# Antibody edits against a flavodoxin-like domain

The target is the flavodoxin-like domain of bifunctional cytochrome P450/NADPH--P450 reductase from Fusarium oxysporum.

Target sequence (residues cited without a prefix): MAIFYGSNSGTCEALANRLASDAPSHGFSATTVGPLDQAKQNLPEDRPVVIVTASYEGQPPSNAAHFIKWMEDLDGNDMEKVSYAVFACGHHDWVETFHRIPKLVDSTLEKRGGTRLVPMGSADAATSDMFSDFEAWEDIVL

Starting antibody Fv (H: for heavy, L: for light, each chain numbered sequentially): VH: QVQLQESGPGLVKPSQTLSLTCSFSGFPLDDPDIGVGWIRQPSGKGLEWLAYIFIHDNKMYNPSLKSRLTISKDTSKNQVSLKITSVTAADTAVYFCARPEGSTTDYWGQGTLVTVSS VL: DIQMTQSTSSLSASVGDRVTITCRASQRILNNLAWYQQKPGKAVKLLIYYANNLQSGVPSRFSGSGSGTDYTLTISSLQQEDFATYFCQQAFNDVFTFGQGTKLEIK

The two are predicted to dock like this:
């Protein structure tokens, strides 16, 4: 399992690290964690990809900007060998842009031939316990 | 050596816009995990986060104050600015420039007092 | 919204005492917790990050502990220079929220 996070404040990084900590007890022996820009032109095809990311004012996190730009330039079935799942962190008081970036990643990977492993998970920091929302989704993906 | 220095008006009248500038040195704003921004402390009260700005003009605002806040940067001058519109006496505080890294704030300026008074 | 509560606003202690300062979050924050020291006329200092990691240059008498919603800053042997106000802070919900502070005073 390869886990990538996009975050300014460390929120998605903390969730990504929690997933990596939980993964071994669910049979994932080679779990890696890194910033989402590290996956630009380098999404693994030999293991599941999990992306934990957010939007800030509808824009990518500071450590995901290059990855998002790369995603927007994809064509055809470039992602046909990629198996993925996405979790969205965010605050719904930004209704026009709520989860824009996680949604963009999720839909673009599918459009480019990727295999969605589970429906996109989401949390809303304005109305819910984000960690509880994450735990519920984590139980599905693991 | 990391340094953060606040510059502000000292006194602002109610209903006006408060403008603050932070001049920083000892680091460039080119690491995606590092930002610059503002925290305030009213006299005898706790700390209240206002806003941070990161690389690529990525911005974070305190949601309770967002409608009144504008953060911006000038990377050629190593400066970050904050505007707070429609100020009242409740905006009287010491304003700190601060440098976040992830979820923590590892360097703080000395602070500048801004008083909102007629 | 996540609230951070420091139930003790002021604490008196003597040099050499072991001091414990507590902080409670209104929900689980996954160790997204920092401790800061504030003295009048001085820049605020980061002491502890990610609940239990000591910031570089901070004396080893400072330590952090806790998990879930309950977190603790401990000073193992209080020194004269440790009389200050201490704040906890979280950012798990992308909002940087501080506790109201605990003032540590000389007895």

All structures and binding outcomes here are computed predictions, not measurements.

## Round 1: H:I55S and H:H56L

Q: What do H:I55S and H:H56L in CDR-H2 do to the starting design?

A: Predicted affinity decreases, so the start remains the parent sequence, on which edits are made. H:I55 only grazes target S62, while H:H56 rests against A65. After the edits, the model cannot place the antibody reliably, and the loss cannot be assigned to either one.

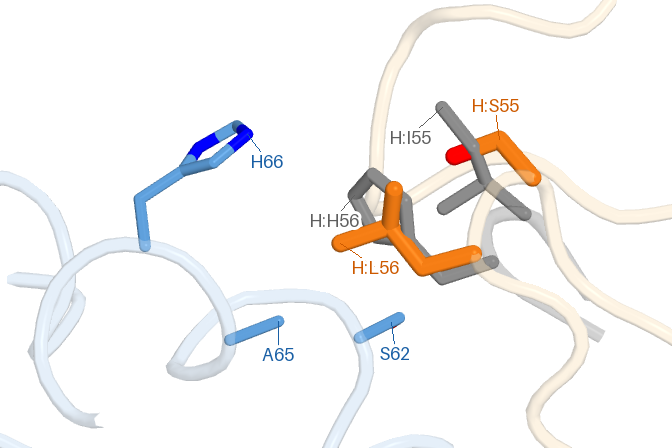
H:I55S and H:H56L near target S62, A65 and H66, with old side chains gray, new ones orange and target residues blue. These views use one predicted model apiece and draw its polar contacts as dashes; a bond that most other predictions lack is treated as absent in the text.

## Round 2: L:L30Y

Q: How does L:L30Y in CDR-L1 fare?

A: The variant is less likely to bind, by the model. The leucine nestles among target A14, L15, R18 and F131, all in helices. Tyrosine yields no dependable pose, perhaps because its larger, rigid ring does not fit there.

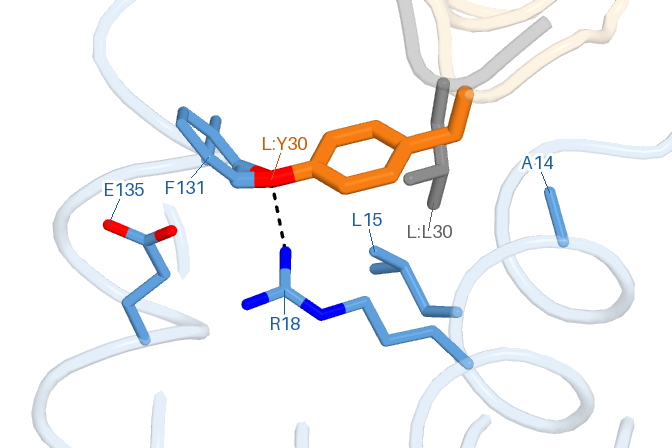
L:L30Y beside target A14, L15, R18 and F131.

## Round 3: H:F54Y and H:H56Y

Q: What follows from H:F54Y and H:H56Y in CDR-H2?

A: Predicted affinity increases, and both edits enter the parent sequence. H:Y54 lies against target N8, as the phenylalanine does. H:Y56 keeps the contact with A65, reaches S62 and hydrogen-bonds to H66. Nearby, H:N58 gains contact with S62 but loses its hydrogen bond to N8 and its contact with target Y56. The longer reach of H:Y56 may explain the gain, though neither edit is tested alone.

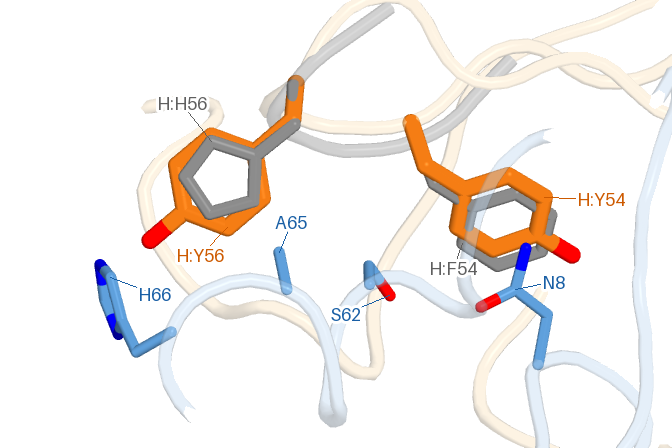
H:F54Y and H:H56Y with target N8, S62, A65 and H66.

## Round 4: L:L30W and L:A91K

Q: What happens with L:L30W in CDR-L1 and L:A91K in CDR-L3?

A: Predicted affinity is far lower, and both are dropped. In the parent sequence, L:L30 touches target F131 and the L:A91 backbone hydrogen-bonds to T11. The variant's pose is uncertain. Both new side chains are much larger, so either could crowd the interface.

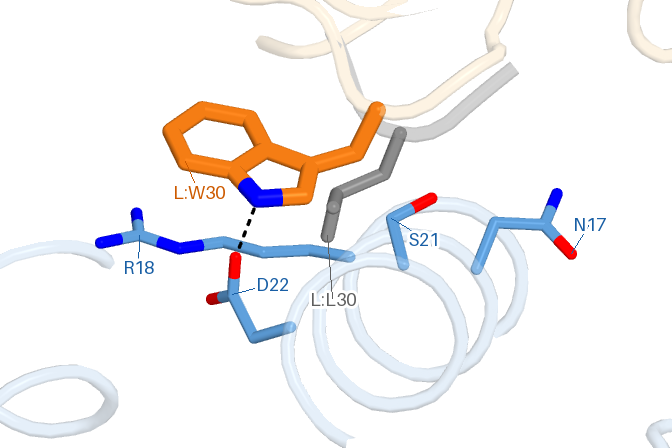
L:L30W near target N17, R18, S21 and D22, with the old binder overlaid on the new pose.

## Round 5: H:G102L

Q: What is the effect of H:G102L in CDR-H3?

A: This edit is expected to hurt. The glycine skims target N8, S9 and G10. Leucine presses against G10, but H:M60 loses contact with S9, and L:Q27 and L:R28 lose hydrogen bonds to the M130 backbone and S132. The added bulk may nudge the whole antibody out of position.

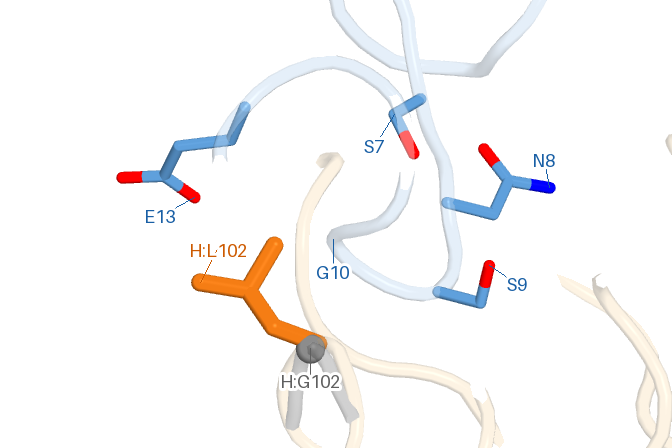
H:G102L beside target N8, S9 and G10.

## Round 6: L:D94G

Q: How does L:D94G in CDR-L3 compare with the parent sequence?

A: Its predicted affinity is lower. The aspartate hydrogen-bonds to target S9 and T11 and lies against Y56. Glycine offers only a backbone hydrogen bond to T11, suggesting that the carboxylate is useful in this hydroxyl-rich patch.

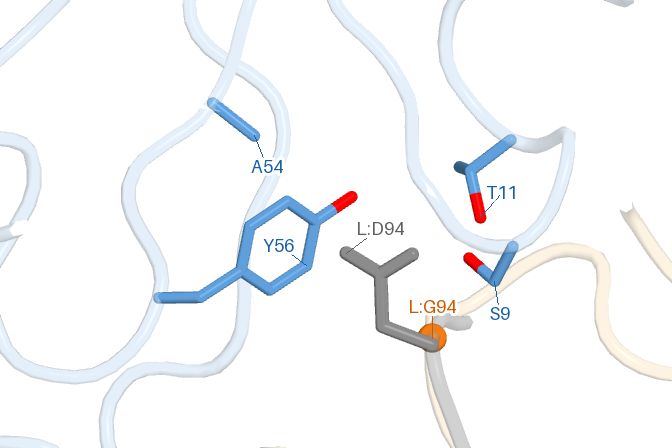
L:D94G with target S9, T11, A54 and Y56.

## Round 7: H:M60E and L:Q27R

Q: What comes of pairing H:M60E in CDR-H2 with L:Q27R in CDR-L1?

A: By the model, the variant is far less likely to bind. H:M60 sits against target S9 and Y56, while L:Q27 meets D129 and hydrogen-bonds to the M130 backbone. No reliable pose emerges after the edits. Burying a charge in place of methionine could be costly, but the effects are not separated.

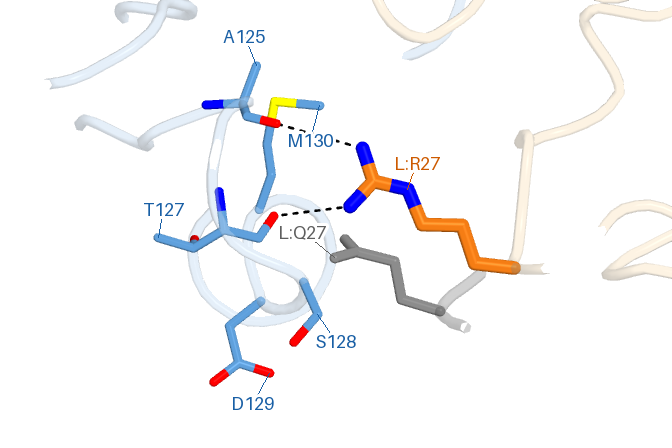
L:Q27R near target S128, D129 and M130.

## Round 8: L:D94I

Q: What does L:D94I do in CDR-L3?

A: Predicted affinity decreases sharply. The isoleucine side chain cannot reproduce aspartate's hydrogen bonding at target S9 and T11. Since it fares worse than glycine, its branched shape may also get in the way, although there is no trustworthy pose to confirm this.

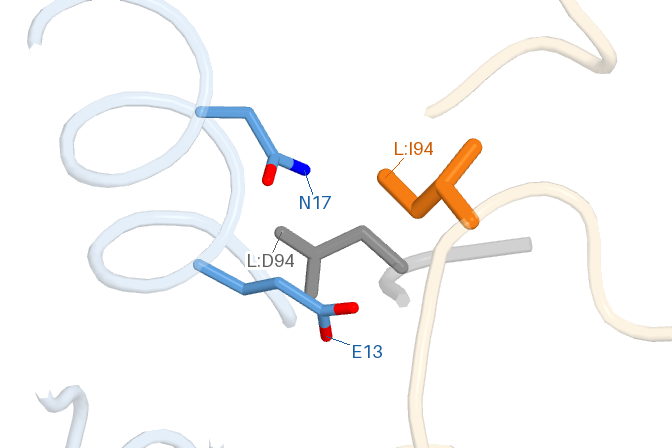
L:D94I near target E13 and N17, with the old binder overlaid on the new pose.

## Round 9: H:M60H

Q: How does the design respond to H:M60H in CDR-H2?

A: The edit is expected to hurt badly. Methionine fits against target S9 and Y56, whereas histidine leaves the antibody's placement unresolved. Together with round 7, this suggests a preference for a flexible, nonpolar side chain here.

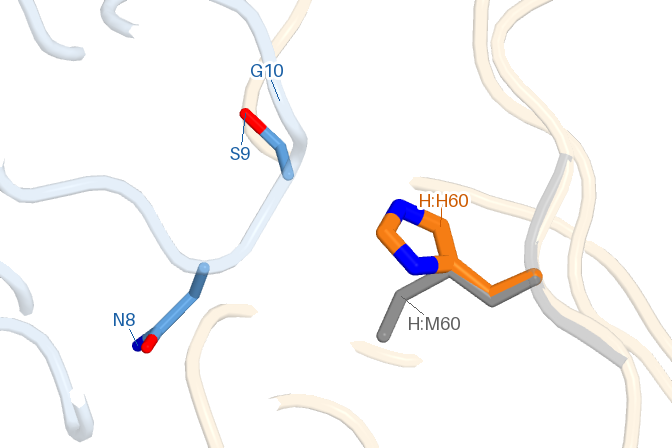
H:M60H near target N8, S9 and G10, with the old binder overlaid on the new pose.

## Round 10: L:R28W

Q: What results from L:R28W in CDR-L1?

A: Predicted affinity is about the same, and the parent sequence keeps arginine. Tryptophan holds the contact with target F131 but gives up the hydrogen bond to S132 and the salt bridge with E135. Shifts elsewhere, including a new salt bridge between H:K66 and target D93, may compensate.

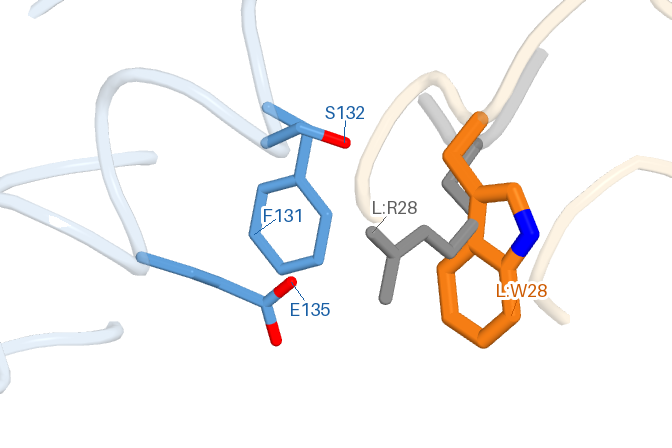
L:R28W beside target F131, S132 and E135.

## Round 11: H:D33S and L:L30F

Q: How do H:D33S in CDR-H1 and L:L30F in CDR-L1 fare together?

A: The pair has a much lower predicted affinity. H:D33 only brushes target S62 and N63, and L:L30 contacts F131. The variant cannot be placed with confidence. That recurs with every aromatic tried at L:L30, pointing to a shape mismatch, though H:D33S may contribute.

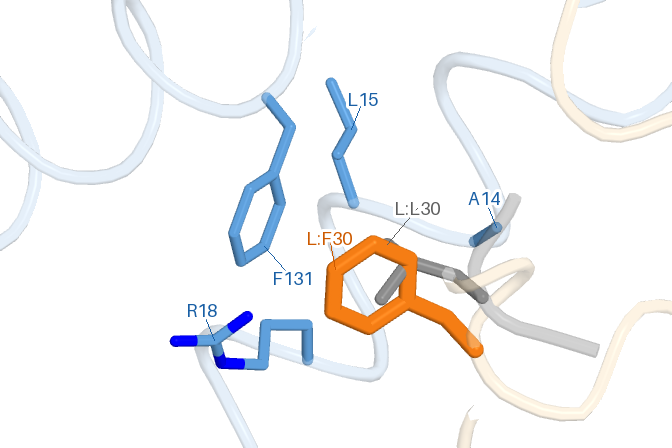
L:L30F with target A14, L15, R18 and F131.

## Round 12: H:N58S

Q: What is the effect of H:N58S in CDR-H2?

A: It is expected to help, and it joins the parent sequence. Serine keeps asparagine's contact with target S62 and restores the hydrogen bond to N8 lost in round 3. The shorter polar side chain may fit more easily beside the tyrosines introduced then.

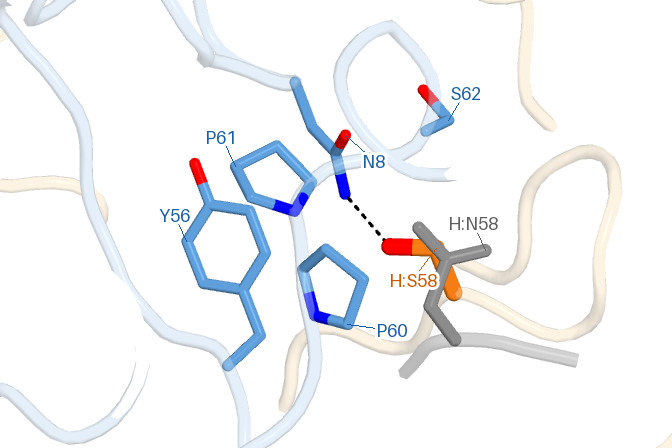
H:N58S among target N8, Y56, P60, P61 and S62.

## Round 13: L:N32L

Q: What happens with L:N32L in CDR-L1?

A: Predicted affinity increases greatly, and the edit is carried forward. Asparagine hardly reaches target S9, whereas leucine settles against A14 on a helix. Nearby, L:L30 gains contact with L15, and a backbone hydrogen bond to T11 passes from L:F92 to L:N93. The likely benefit is that an underused polar residue gives way to nonpolar packing.

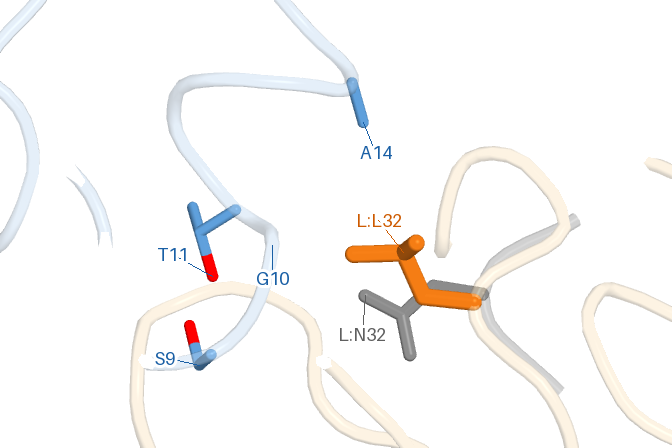
L:N32L beside target S9, G10, T11 and A14.

## Round 14: L:A91T

Q: How does L:A91T in CDR-L3 compare with the parent sequence?

A: Predicted affinity is essentially unchanged, so alanine stays. Threonine retains the backbone hydrogen bond to target T11 and adds a bond to the S9 backbone. However, L:N93 loses its hydrogen bonds to T11 and H91, which may cancel the gain.

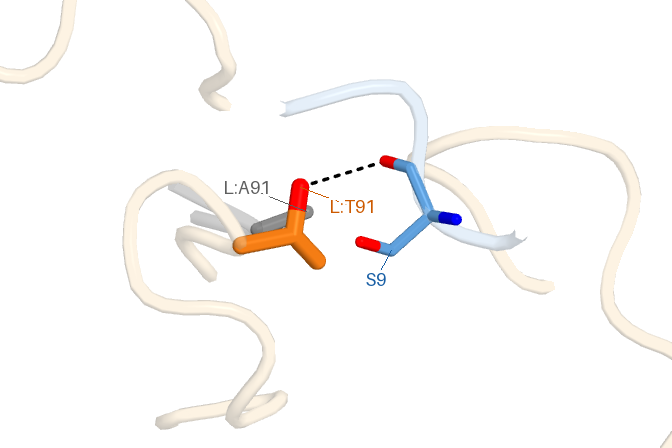
L:A91T next to target S9.

## Round 15: L:N93G

Q: What does L:N93G do in CDR-L3?

A: By the model, binding is about as likely as before, and the edit is not kept. Glycine preserves the backbone hydrogen bond to target T11 but loses asparagine's bond to H91 and its contact with M130. This side chain appears to contribute little overall.

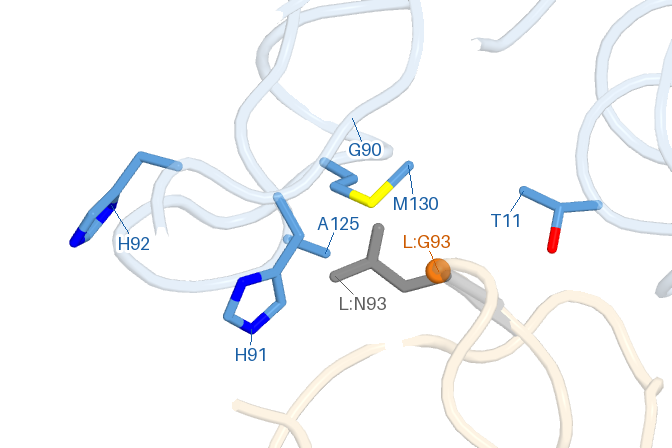
L:N93G with target T11, H91 and M130.

## Round 16: H:P32S and L:D94M

Q: What follows from H:P32S in CDR-H1 with L:D94M in CDR-L3?

A: Together they lower predicted affinity. Serine keeps proline's contacts with target S62 and N63. Methionine spreads across T11, A54, Y56, C89, G90 and W94, but forfeits aspartate's hydrogen bonds to S9 and Y56. Extra packing seems a poor substitute for those bonds, consistent with rounds 6 and 8, though losing proline's rigidity may also matter.

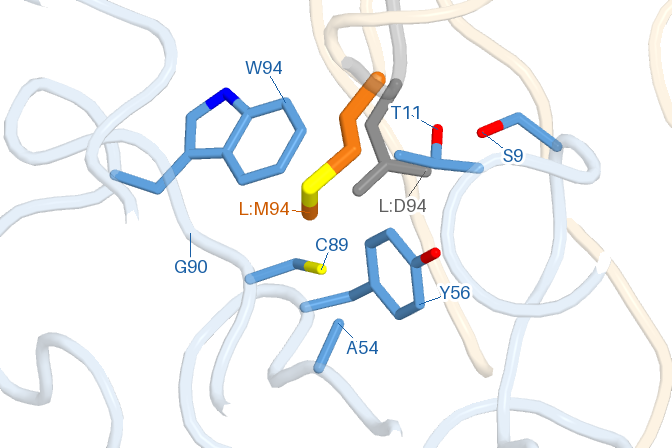
L:D94M among target S9, T11, Y56 and W94.

## Round 17: L:F92Y

Q: How does the design respond to L:F92Y in CDR-L3?

A: It becomes far less likely to bind, by the model. Phenylalanine tucks among target T11, L15, M130 and F131. Tyrosine hydrogen-bonds to the F131 backbone but retains close packing only with T11. Its hydroxyl probably displaces the ring from a largely nonpolar pocket.

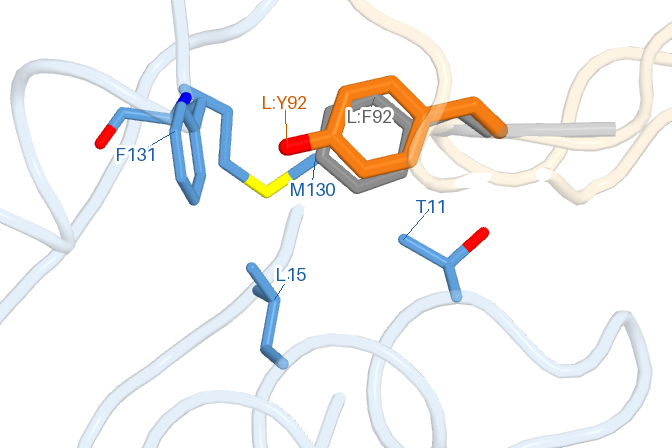
L:F92Y with target T11, L15, M130 and F131.

## Round 18: H:Y56T and L:L32Q

Q: What comes of H:Y56T in CDR-H2 and L:L32Q in CDR-L1?

A: Predicted affinity is slightly lower. Threonine stays against target A65 and trades the hydrogen bond to H66 for a bond to S62. Glutamine still meets A14 and adds a hydrogen bond to the G10 backbone. Reaching A14 may therefore matter more than being strictly nonpolar, although the pairing hides each edit's share.

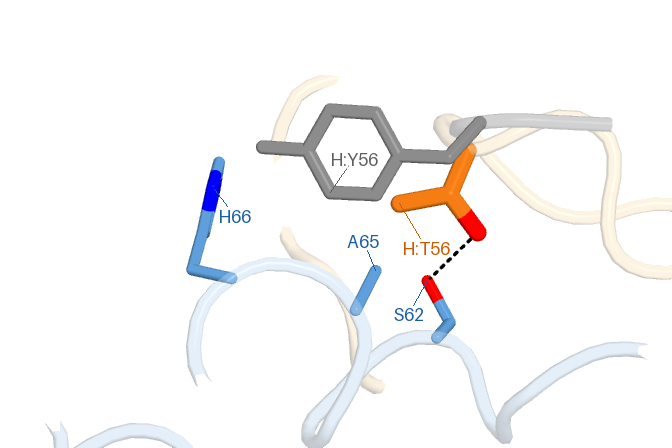
H:Y56T beside target S62, A65 and H66.

## Round 19: L:A91S and L:V95T

Q: What results from L:A91S and L:V95T in CDR-L3?

A: The pair is expected to hurt, and neither edit is kept. Like threonine in round 14, L:S91 keeps the backbone hydrogen bond to target T11 and adds a bond to the S9 backbone. L:V95 has a glancing contact with H92, while L:T95 has no consistent partner. These contacts do not clearly explain the decrease.

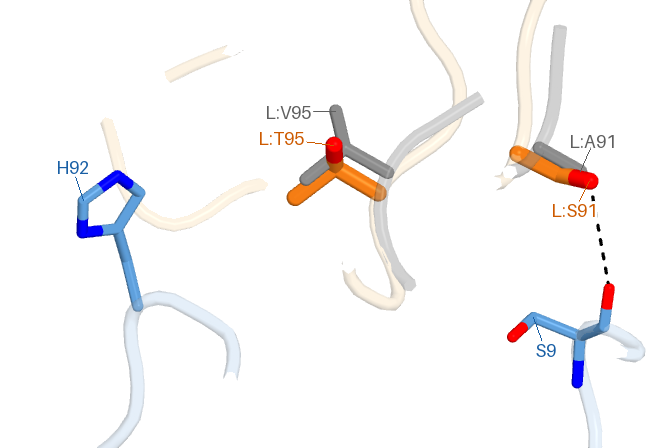
L:A91S and L:V95T near target S9 and H92.

## The design with H:F54Y, H:H56Y, H:N58S and L:N32L

The best design overall comes from round 13, and its predicted affinity is far higher than that of the start.

Final sequence: VH: QVQLQESGPGLVKPSQTLSLTCSFSGFPLDDPDIGVGWIRQPSGKGLEWLAYIYIYDSKMYNPSLKSRLTISKDTSKNQVSLKITSVTAADTAVYFCARPEGSTTDYWGQGTLVTVSS VL: DIQMTQSTSSLSASVGDRVTITCRASQRILNLLAWYQQKPGKAVKLLIYYANNLQSGVPSRFSGSGSGTDYTLTISSLQQEDFATYFCQQAFNDVFTFGQGTKLEIK

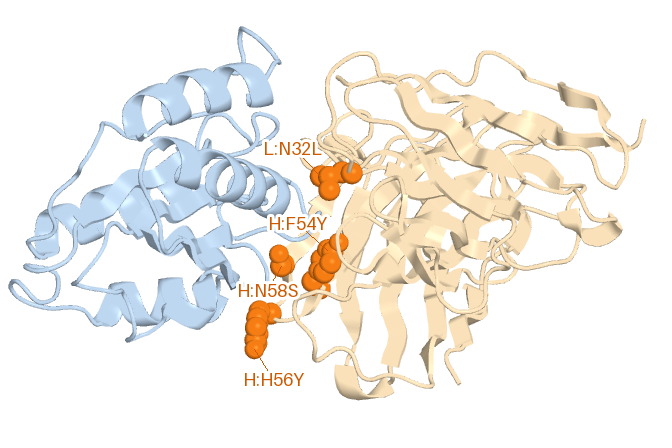
The whole final complex, with the target pale blue, the binder pale orange and side chains that differ from the start as orange spheres.

## What this target wants from a binder

On the helical patch around target A14, L15, M130 and F131, the predictions favor well-fitted nonpolar side chains: L:L30, L:L32 and L:F92. Leucine at L:32 brings the largest predicted gain, apparently by reaching A14.

Around target N8, S9 and T11, they favor short hydrogen-bonding side chains at H:S58 and L:D94, with flexible H:M60 against target Y56 and glycine at H:102. They also favor H:Y54 and H:Y56 as a pair, the former meeting N8 and the latter A65 and H66.

The model tolerates L:R28W, L:A91T and L:N93G individually. It disfavors aromatics at L:30, tyrosine at L:92, leucine at H:102, and every replacement tried for L:D94 or H:M60, though some of these appear only in paired edits. A new contact is not expected to help if it costs the packing or hydrogen bonds that anchor the interface.